Interviewer: An arginine stands out at this site, beside a lysine on a loop of the target, N-(5'-phosphoribosyl)anthranilate isomerase from Flavobacteriaceae. The binder is a helical minibinder of 64 residues.

Target sequence: MNQVKVCGLKYKENIQELTSLPIDYMGFIFYPSSKRYAGNLDTTLLSDIPSTIKKVGVFVNAKLSEIQDIVTLYCLDYIQLHGAETVEDCNYFYQQNIPIIKAFAITDTFDFKQTAPYEKYCSLFVFDTACKQYGGSGKSFDWTILQSYNGKTPFLLSGGLGLQNIKEALKITHKQLIGFDLNSQLETEIALKDCKQIQTITNIIKHETL

Starting binder: QRIYNDNFDKGEVYRLIDKFLYENMDKISDSEDDPKVKEFMEELVERFGLSPKMRARFLSLLLL

Modelled complex:
Amino acid sequence: MNQVKVCGLKYKENIQELTSLPIDYMGFIFYPSSKRYAGNLDTTLLSDIPSTIKKVGVFVNAKLSEIQDIVTLYCLDYIQLHGAETVEDCNYFYQQNIPIIKAFAITDTFDFKQTAPYEKYCSLFVFDTACKQYGGSGKSFDWTILQSYNGKTPFLLSGGLGLQNIKEALKITHKQLIGFDLNSQLETEIALKDCKQIQTITNIIKHETL
Amino acid sequence: QRIYNDNFDKGEVYRLIDKFLYENMDKISDSEDDPKVKEFMEELVERFGLSPKMRARFLSLLLL
Repeated sequence: MNQVKVCGLKYKENIQELTSLPIDYMGFIFYPSSKRYAGNLDTTLLSDIPSTIKKVGVFVNAKLSEIQDIVTLYCLDYIQLHGAETVEDCNYFYQQNIPIIKAFAITDTFDFKQTAPYEKYCSLFVFDTACKQYGGSGKSFDWTILQSYNGKTPFLLSGGLGLQNIKEALKITHKQLIGFDLNSQLETEIALKDCKQIQTITNIIKHETL
Repeated sequence: QRIYNDNFDKGEVYRLIDKFLYENMDKISDSEDDPKVKEFMEELVERFGLSPKMRARFLSLLLL
């Protein structure tokens, strides 16, 4: 029922090991300034990923032609637009039948009406709650703001999710919440995924009910 | 009431983010509480009058 996305994959060993897990998406960051930049990966490595796992290219304000080239080069299934990309940028890729995820950085005062123009063009949203409203890394984001989202487009919850808070995140009830996006909290060092912890959290997400 | 300036040069902020990351990525943690990250974000907010929405967007990029 719940979907699992593992984002920020940069290393061959992580990608190969994770294909044995029941994850739904692998995220590859093509933002050159990211510590998790994936642009040096061998294209044959991504073509070997089973079709049950969707490949998501994550971009930040990249040129539209560059996004198209990378989609073709790596055979991506989705693009994730994580920057200031506009509805018009989404329309450009929509007309090419490229599935789109649009990410929004969520604050405690976020106005979800701003998501409405994107719904026609986007298959999925990512609601990124990484920006702590309390200024402390040990404090959980107050996810009650998500109840203000009345749109029809399903979303993945993102931002600081790990073993320490996933059970609390699983208590969220929202008809458009379809899964969780995992990244930095499940690493042994920057960009190197801890595949044992990812297996553990994936089992929790896929097998626990509230 | 707080007045924000969303007419700032967004391209300039993105270039500053890219420069900051290039110079510091091996020296900062994945936390908004990292002293360098915090100082940089405070500078951006003050210099450009960033709304909470724009602050969250730019911080998300630093942690990506």

Designer: That is the target's Arg36, which with Lys35 offers positive charge to the binder's Asp30. Every structure and outcome here comes from prediction, with nothing measured in a lab.

Interviewer: The first step is Y22F, in the binder's first helix, where Tyr22 has no consistent contact with the target. What happens?

Designer: The modelled interaction stays about the same. Phenylalanine finds no partner either, so the lost hydroxyl probably has little to do there. The starting design remains the current lead.

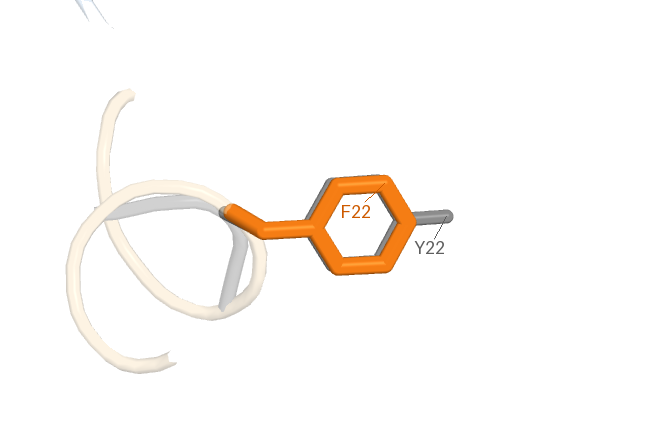
Y22F, with the old side chain gray and the new one orange; target residues, blue in close-ups, are too distant to appear. These views use one predicted model apiece and draw its polar contacts as dashes; the discussion ignores those that don't recur across predictions.

Interviewer: What about R55A with L61A, in the third helix? Arg55 grazes the target's Cys131, and Leu61 rests against its Val60.

Designer: There is no real change in the modelled interaction, so neither is kept. Ala55 loses touch, but Ala61 still meets target Val60, and small shifts elsewhere add contacts. Apparently a smaller nonpolar side chain can serve at 61.

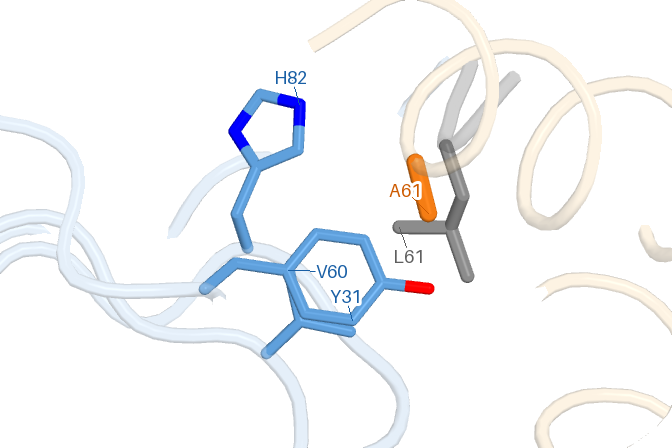
L61A beside target Tyr31, Val60 and His82.

Interviewer: Binder Leu63 only brushes the target's Arg36 and Ala130. How does L63F fare?

Designer: The modelled interaction gets stronger, and this becomes the current lead. Phe63 makes a backbone hydrogen bond with target Arg36, although binder Ser60 loses its hydrogen bonds to target His82 and Asp128. The ring cannot supply that new bond itself, so it may help by seating the helix end differently.

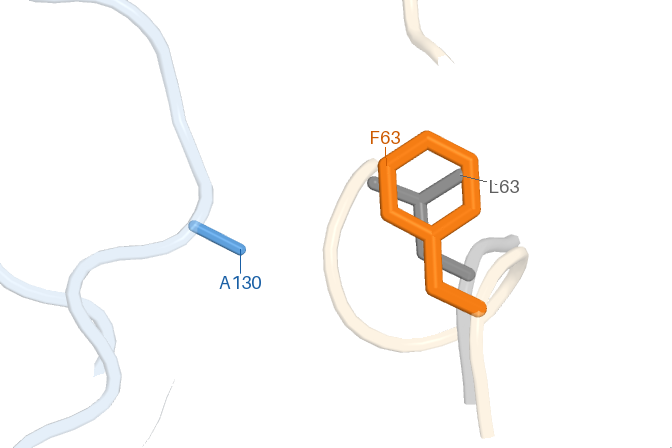
L63F beside target Ala130.

Interviewer: Next is L61R, replacing the leucine that lies against target Val60.

Designer: The modelled interaction becomes far weaker, and leucine stays. The binder is no longer placed reliably, so there are no new contacts to interpret. Since alanine is tolerated, the likely problem is forcing a long, charged side chain against a nonpolar surface.

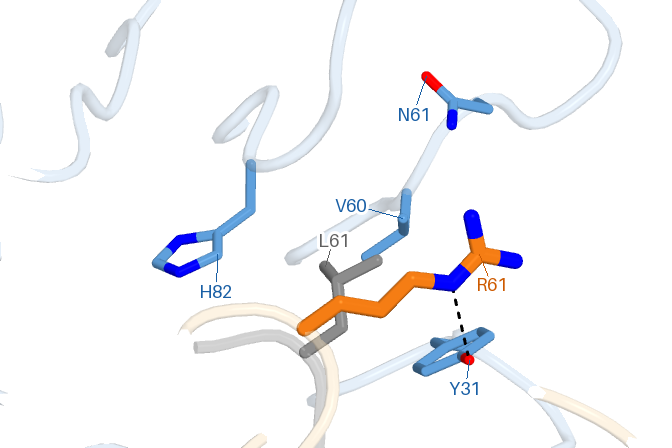
L61R with target Tyr31, Val60, Asn61 and His82.

Interviewer: And Y14D with L64S? Tyr14 leans on target Asn61 and Ala84. Leu64 nestles against target Ile29 and His82, with backbone hydrogen bonds to Ser34 and Arg36.

Designer: Together they weaken the modelled interaction and are dropped. Asp14 hardly reaches the tyrosine's partners, while Ser64 keeps the backbone bonds but loses the side-chain packing. Both trade bulk for a small polar group, which plausibly leaves target surface uncovered, though I cannot divide the blame.

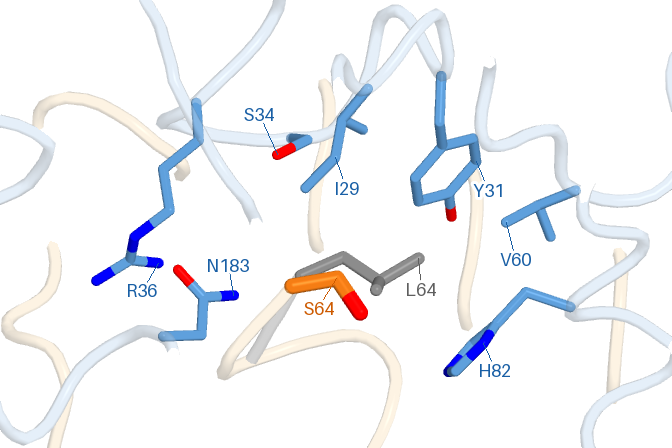
L64S amid target residues including Ile29, Ser34, Arg36 and His82.

Interviewer: Now K10Q and M25K. Lys10 has no lasting contact, and Met25, in a binder loop, lies along target Lys35.

Designer: This pair gives a stronger modelled interaction, and both enter the current lead. Gln10 just reaches target Ala84, and Lys25 lies along Lys35 much as methionine does, presumably using the hydrocarbon part of its side chain. These contacts don't explain the gain.

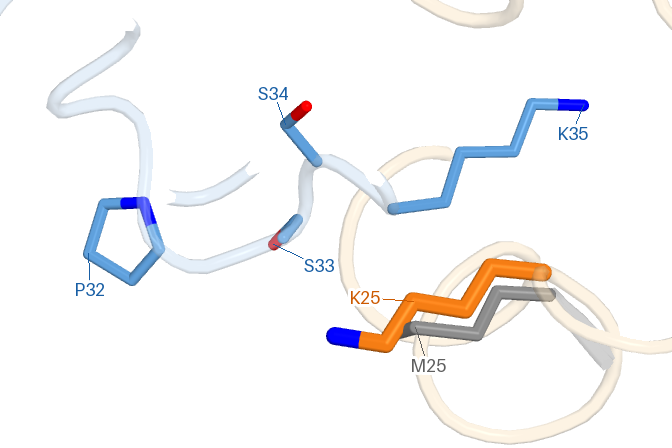
M25K beside target Pro32, Ser33, Ser34 and Lys35.

Interviewer: R57E reverses a charge in the third helix, where Arg57 touches target Ala84. Does it matter?

Designer: The modelled interaction is essentially unchanged, and the current lead stands. Glu57 meets target Ala105 instead, and binder Lys53 loses its hydrogen bond to target Gln114. With an alanine as the partner either way, there seems little reason to prefer one charge.

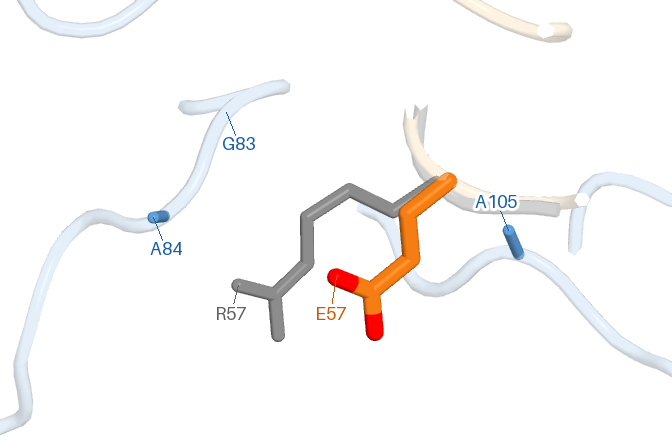
R57E near target Gly83, Ala84 and Ala105.

Interviewer: Take S29Q with D30Q, in the binder's loop. Ser29 skims target Lys35. Asp30 forms salt bridges with target Lys35 and Arg36, touches Ser184 and sits near the similarly charged Glu187.

Designer: The modelled interaction is much weaker, so both are discarded. Gln29 has no stable partner. Gln30 hydrogen-bonds to target Arg36 and touches Ser184 and Ile190, but the salt bridges disappear, as does binder Ile28's backbone bond to Lys35. Losing the negative charge is the likeliest cause, although this step doesn't isolate it.

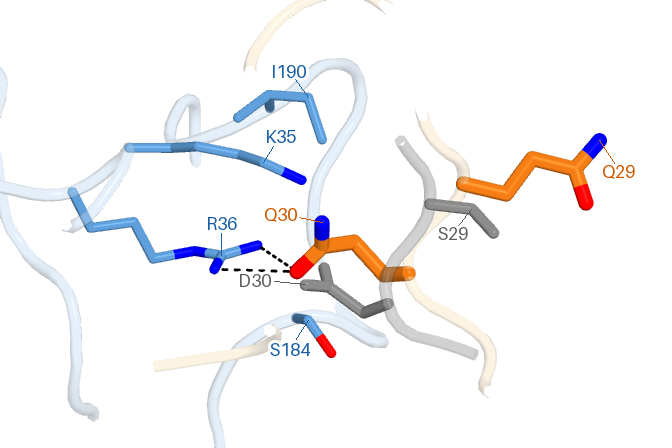
D30Q and S29Q with target Lys35, Arg36, Ser184 and Ile190.

Interviewer: What of Y14L with D30T? Tyr14 currently hydrogen-bonds to target Asn61 and lies against it and Ala84, while Asp30 has those salt bridges.

Designer: Again the modelled interaction weakens sharply, and neither is kept. Leu14 scarcely meets target Asn61, and Thr30 retains only the contact with target Ser184. Removing the aromatic ring and removing the charge could each contribute.

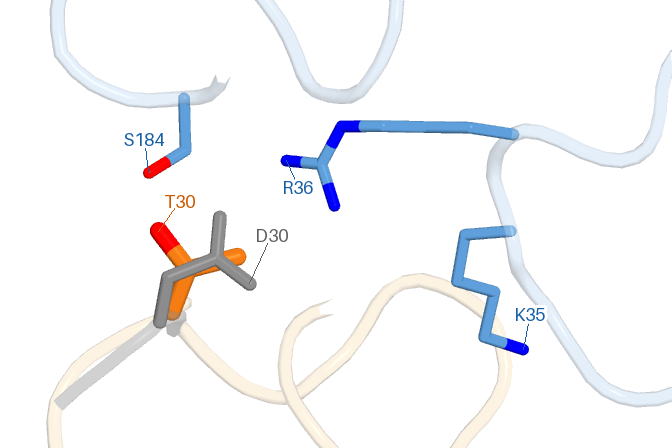
D30T with target Lys35, Arg36 and Ser184.

Interviewer: Then L21V and F63V. Leu21 sits against target Tyr31 and Ser33, and Phe63 has its backbone bond to target Arg36.

Designer: The result is a far weaker modelled interaction, so the current lead holds. Val21 merely grazes target Ser33, and Val63 loses the bond, only brushing Arg36 and Ala130. Valine is short and branches near the backbone, so it probably reaches less well and suits these helices less. Either substitution could be responsible.

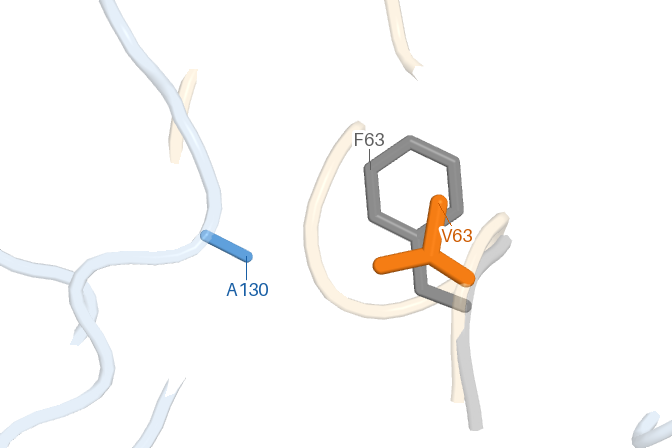
F63V beside target Ala130.

Interviewer: How about P52R with R57I, both in the third helix? Pro52 has a glancing contact with target Thr107, and Arg57 rests on target Ala84.

Designer: They strengthen the modelled interaction and join the current lead. Arg52 stretches along target Thr107, Asp108 and Thr109, forming a salt bridge with Asp108, while Ile57 only skims Ala105. A long, positive side chain suits that polar, acidic loop, which makes Arg52 the likelier contributor.

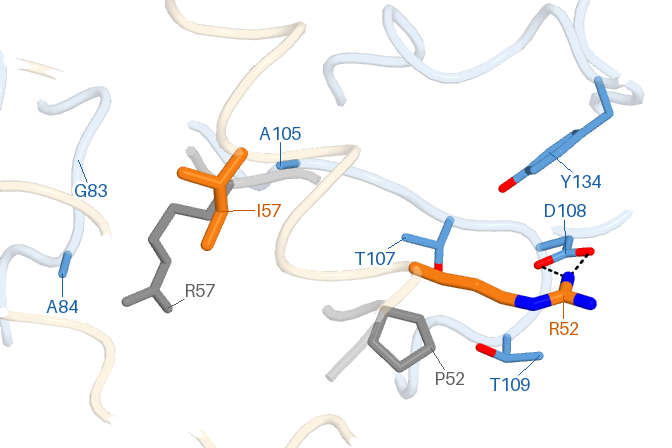
P52R and R57I with target residues including Ala84, Ala105, Thr107, Asp108 and Thr109.

Interviewer: R52P puts proline back in place of the arginine on that target loop, leaving Ile57. What follows?

Designer: The modelled interaction gets weaker, so arginine stays. Pro52 settles against target Tyr134, without the loop contacts or the salt bridge. Because this substitution comes alone, it shows that position 52 itself matters in the prediction.

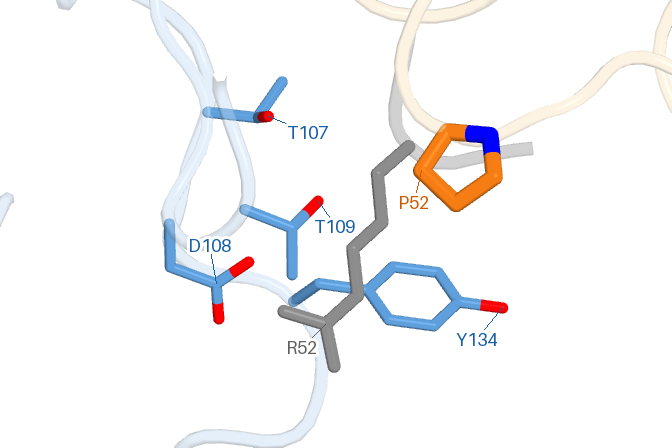
R52P with target Thr107, Asp108, Thr109 and Tyr134.

Interviewer: Next come K25I and V45R. Lys25 now hydrogen-bonds to the backbone of target Pro32 and touches Ser33 and Lys35. Val45, in the binder's second helix, has no regular target partner.

Designer: The modelled interaction holds level, and neither is adopted. Ile25 lies against target Ser34 and Lys35, and Arg45 stays out of contact. The lysine's hydrogen bond therefore looks dispensable.

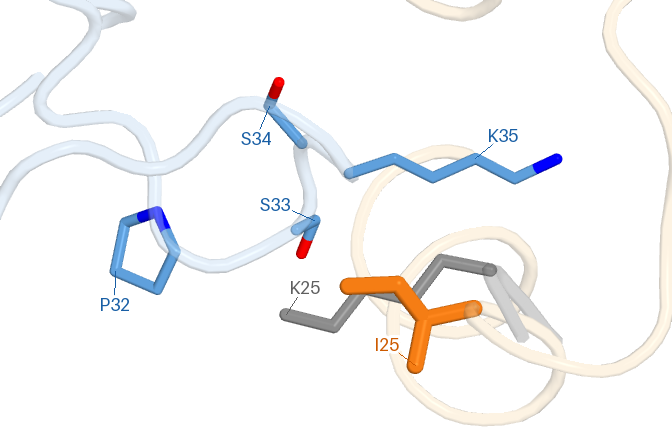
K25I beside target Pro32, Ser33, Ser34 and Lys35.

Interviewer: And R52H, replacing the arginine paired with target Asp108?

Designer: It leaves the modelled interaction about where it is, and the current lead keeps arginine. His52 touches target Thr107 and hydrogen-bonds to Asp108. Set beside proline, that suggests a polar link to this loop is enough, even without a salt bridge.

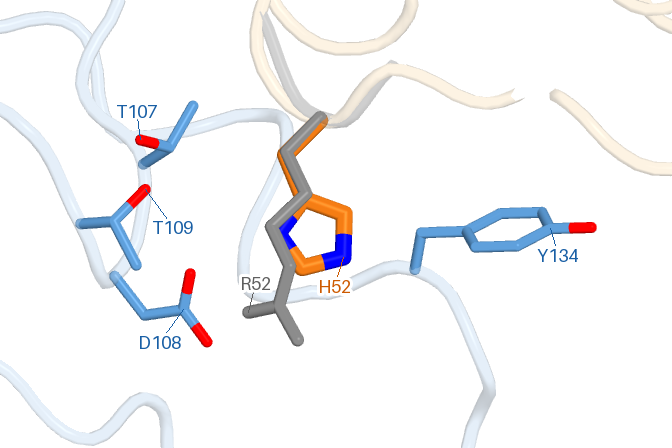
R52H with target Thr107, Asp108, Thr109 and Tyr134.

Interviewer: In the current lead, Tyr22 rests against target Ser33. What does Y22Q do?

Designer: It makes no appreciable difference to the modelled interaction, so tyrosine remains. Gln22 has only a faint contact with that serine, which implies the ring's packing is worth little.

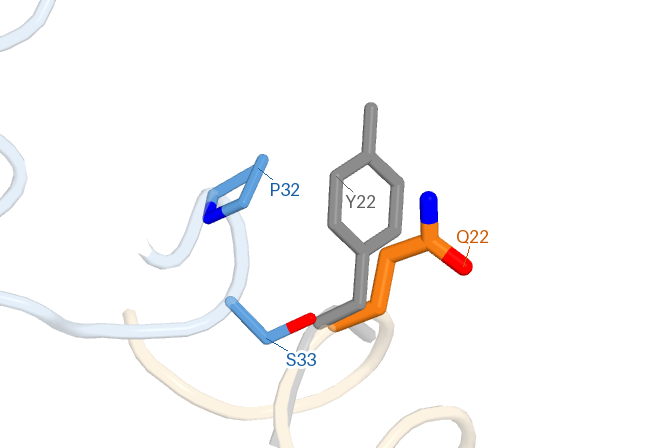
Y22Q near target Pro32 and Ser33.

Interviewer: Consider Y14F with D30F. Tyr14 now covers target Val60, Gly83 and Ala84, while Asp30 pairs with target Lys35 and Arg36 and touches Ile190.

Designer: The modelled interaction comes out weaker, and the pair is set aside. Phe14 preserves the tyrosine's contacts. Phe30 lies against target Lys35 and Ile190 but cannot form salt bridges, and binder Ile28 and Ser29 lose their backbone bonds to Lys35. That points toward position 30, and a new salt bridge from binder Asp26 to Lys35 apparently does not compensate.

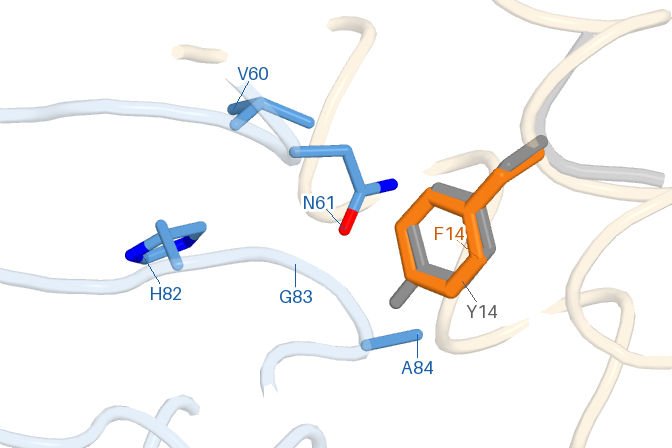
Y14F with target Val60, Asn61, His82, Gly83 and Ala84.

Interviewer: What about Y22M and K25L? Tyr22 touches target Ser33, and Lys25 meets target Pro32, Ser33 and Lys35.

Designer: The modelled interaction is much the same, and neither carries forward. Met22 rests on target Pro32 and Ser33, and Leu25 runs along Ser33, Ser34 and Lys35, while binder Asp18 loses a hydrogen bond to Ser33. This edge of the site seems to accept varied side chains.

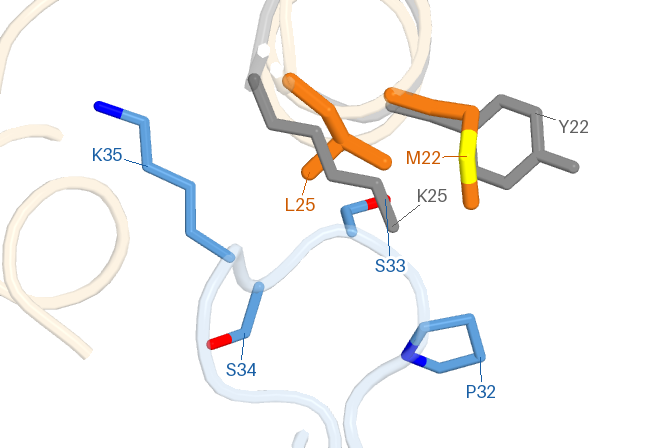
K25L and Y22M beside target Pro32, Ser33, Ser34 and Lys35.

Interviewer: And Q10E with K25M? Gln10 brushes target Ala84, and Lys25 has those same loop contacts.

Designer: Once more the modelled interaction is steady, so the current lead is unchanged. Glu10 still just reaches target Ala84, and Met25 touches Ser33 and Lys35 without the bond to Pro32. Methionine returns at no evident cost here, so the earlier gain cannot safely be credited to lysine.

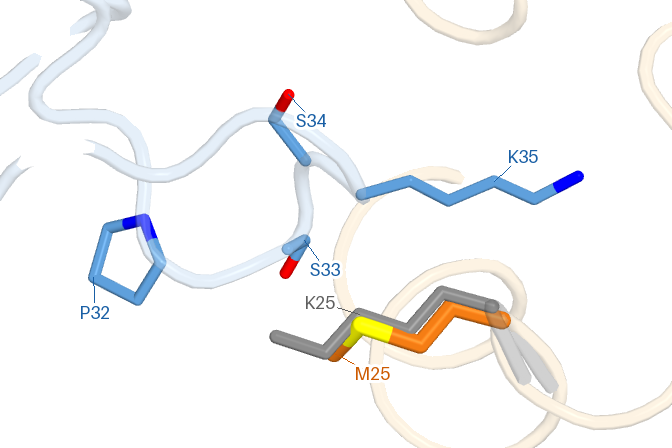
K25M beside target Pro32, Ser33, Ser34 and Lys35.

Interviewer: Which design is best overall?

Designer: The one carrying K10Q, M25K, P52R, R57I and L63F. Its modelled interaction is far stronger than the starting binder's, and its interface is predicted with confidence.

Final sequence: QRIYNDNFDQGEVYRLIDKFLYENKDKISDSEDDPKVKEFMEELVERFGLSRKMRAIFLSLLFL

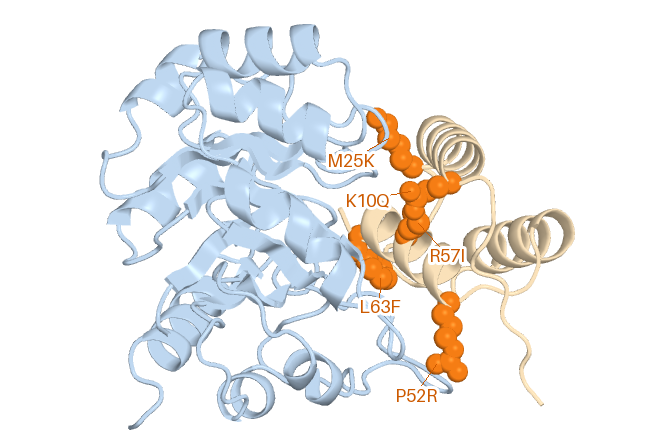
The whole final complex, with the target pale blue, the binder pale orange and side chains that differ from the start as orange spheres.

Interviewer: So what does this target want from a binder?

Designer: The predictions favor aspartate at binder position 30, facing target Lys35 and Arg36, and arginine or histidine at 52 to engage target Asp108. They favor phenylalanine at 63, beside target Ala130, and a nonpolar residue at 61, against Val60. An aromatic ring at 14 and leucines at 21 and 64 also look useful, though that evidence, like the evidence for 30, comes from paired substitutions. Binder Asp18 hydrogen-bonds to target Tyr31 and Ser33, and binder Ser60 to target His82 and Asp128 in the final model, but neither is varied.

Binder positions 22, 25 and 57 appear tolerant. The predictions argue against arginine at 61 and proline at 52 and, less directly, against neutralizing 30 or shrinking the side chains at 14, 21, 63 and 64.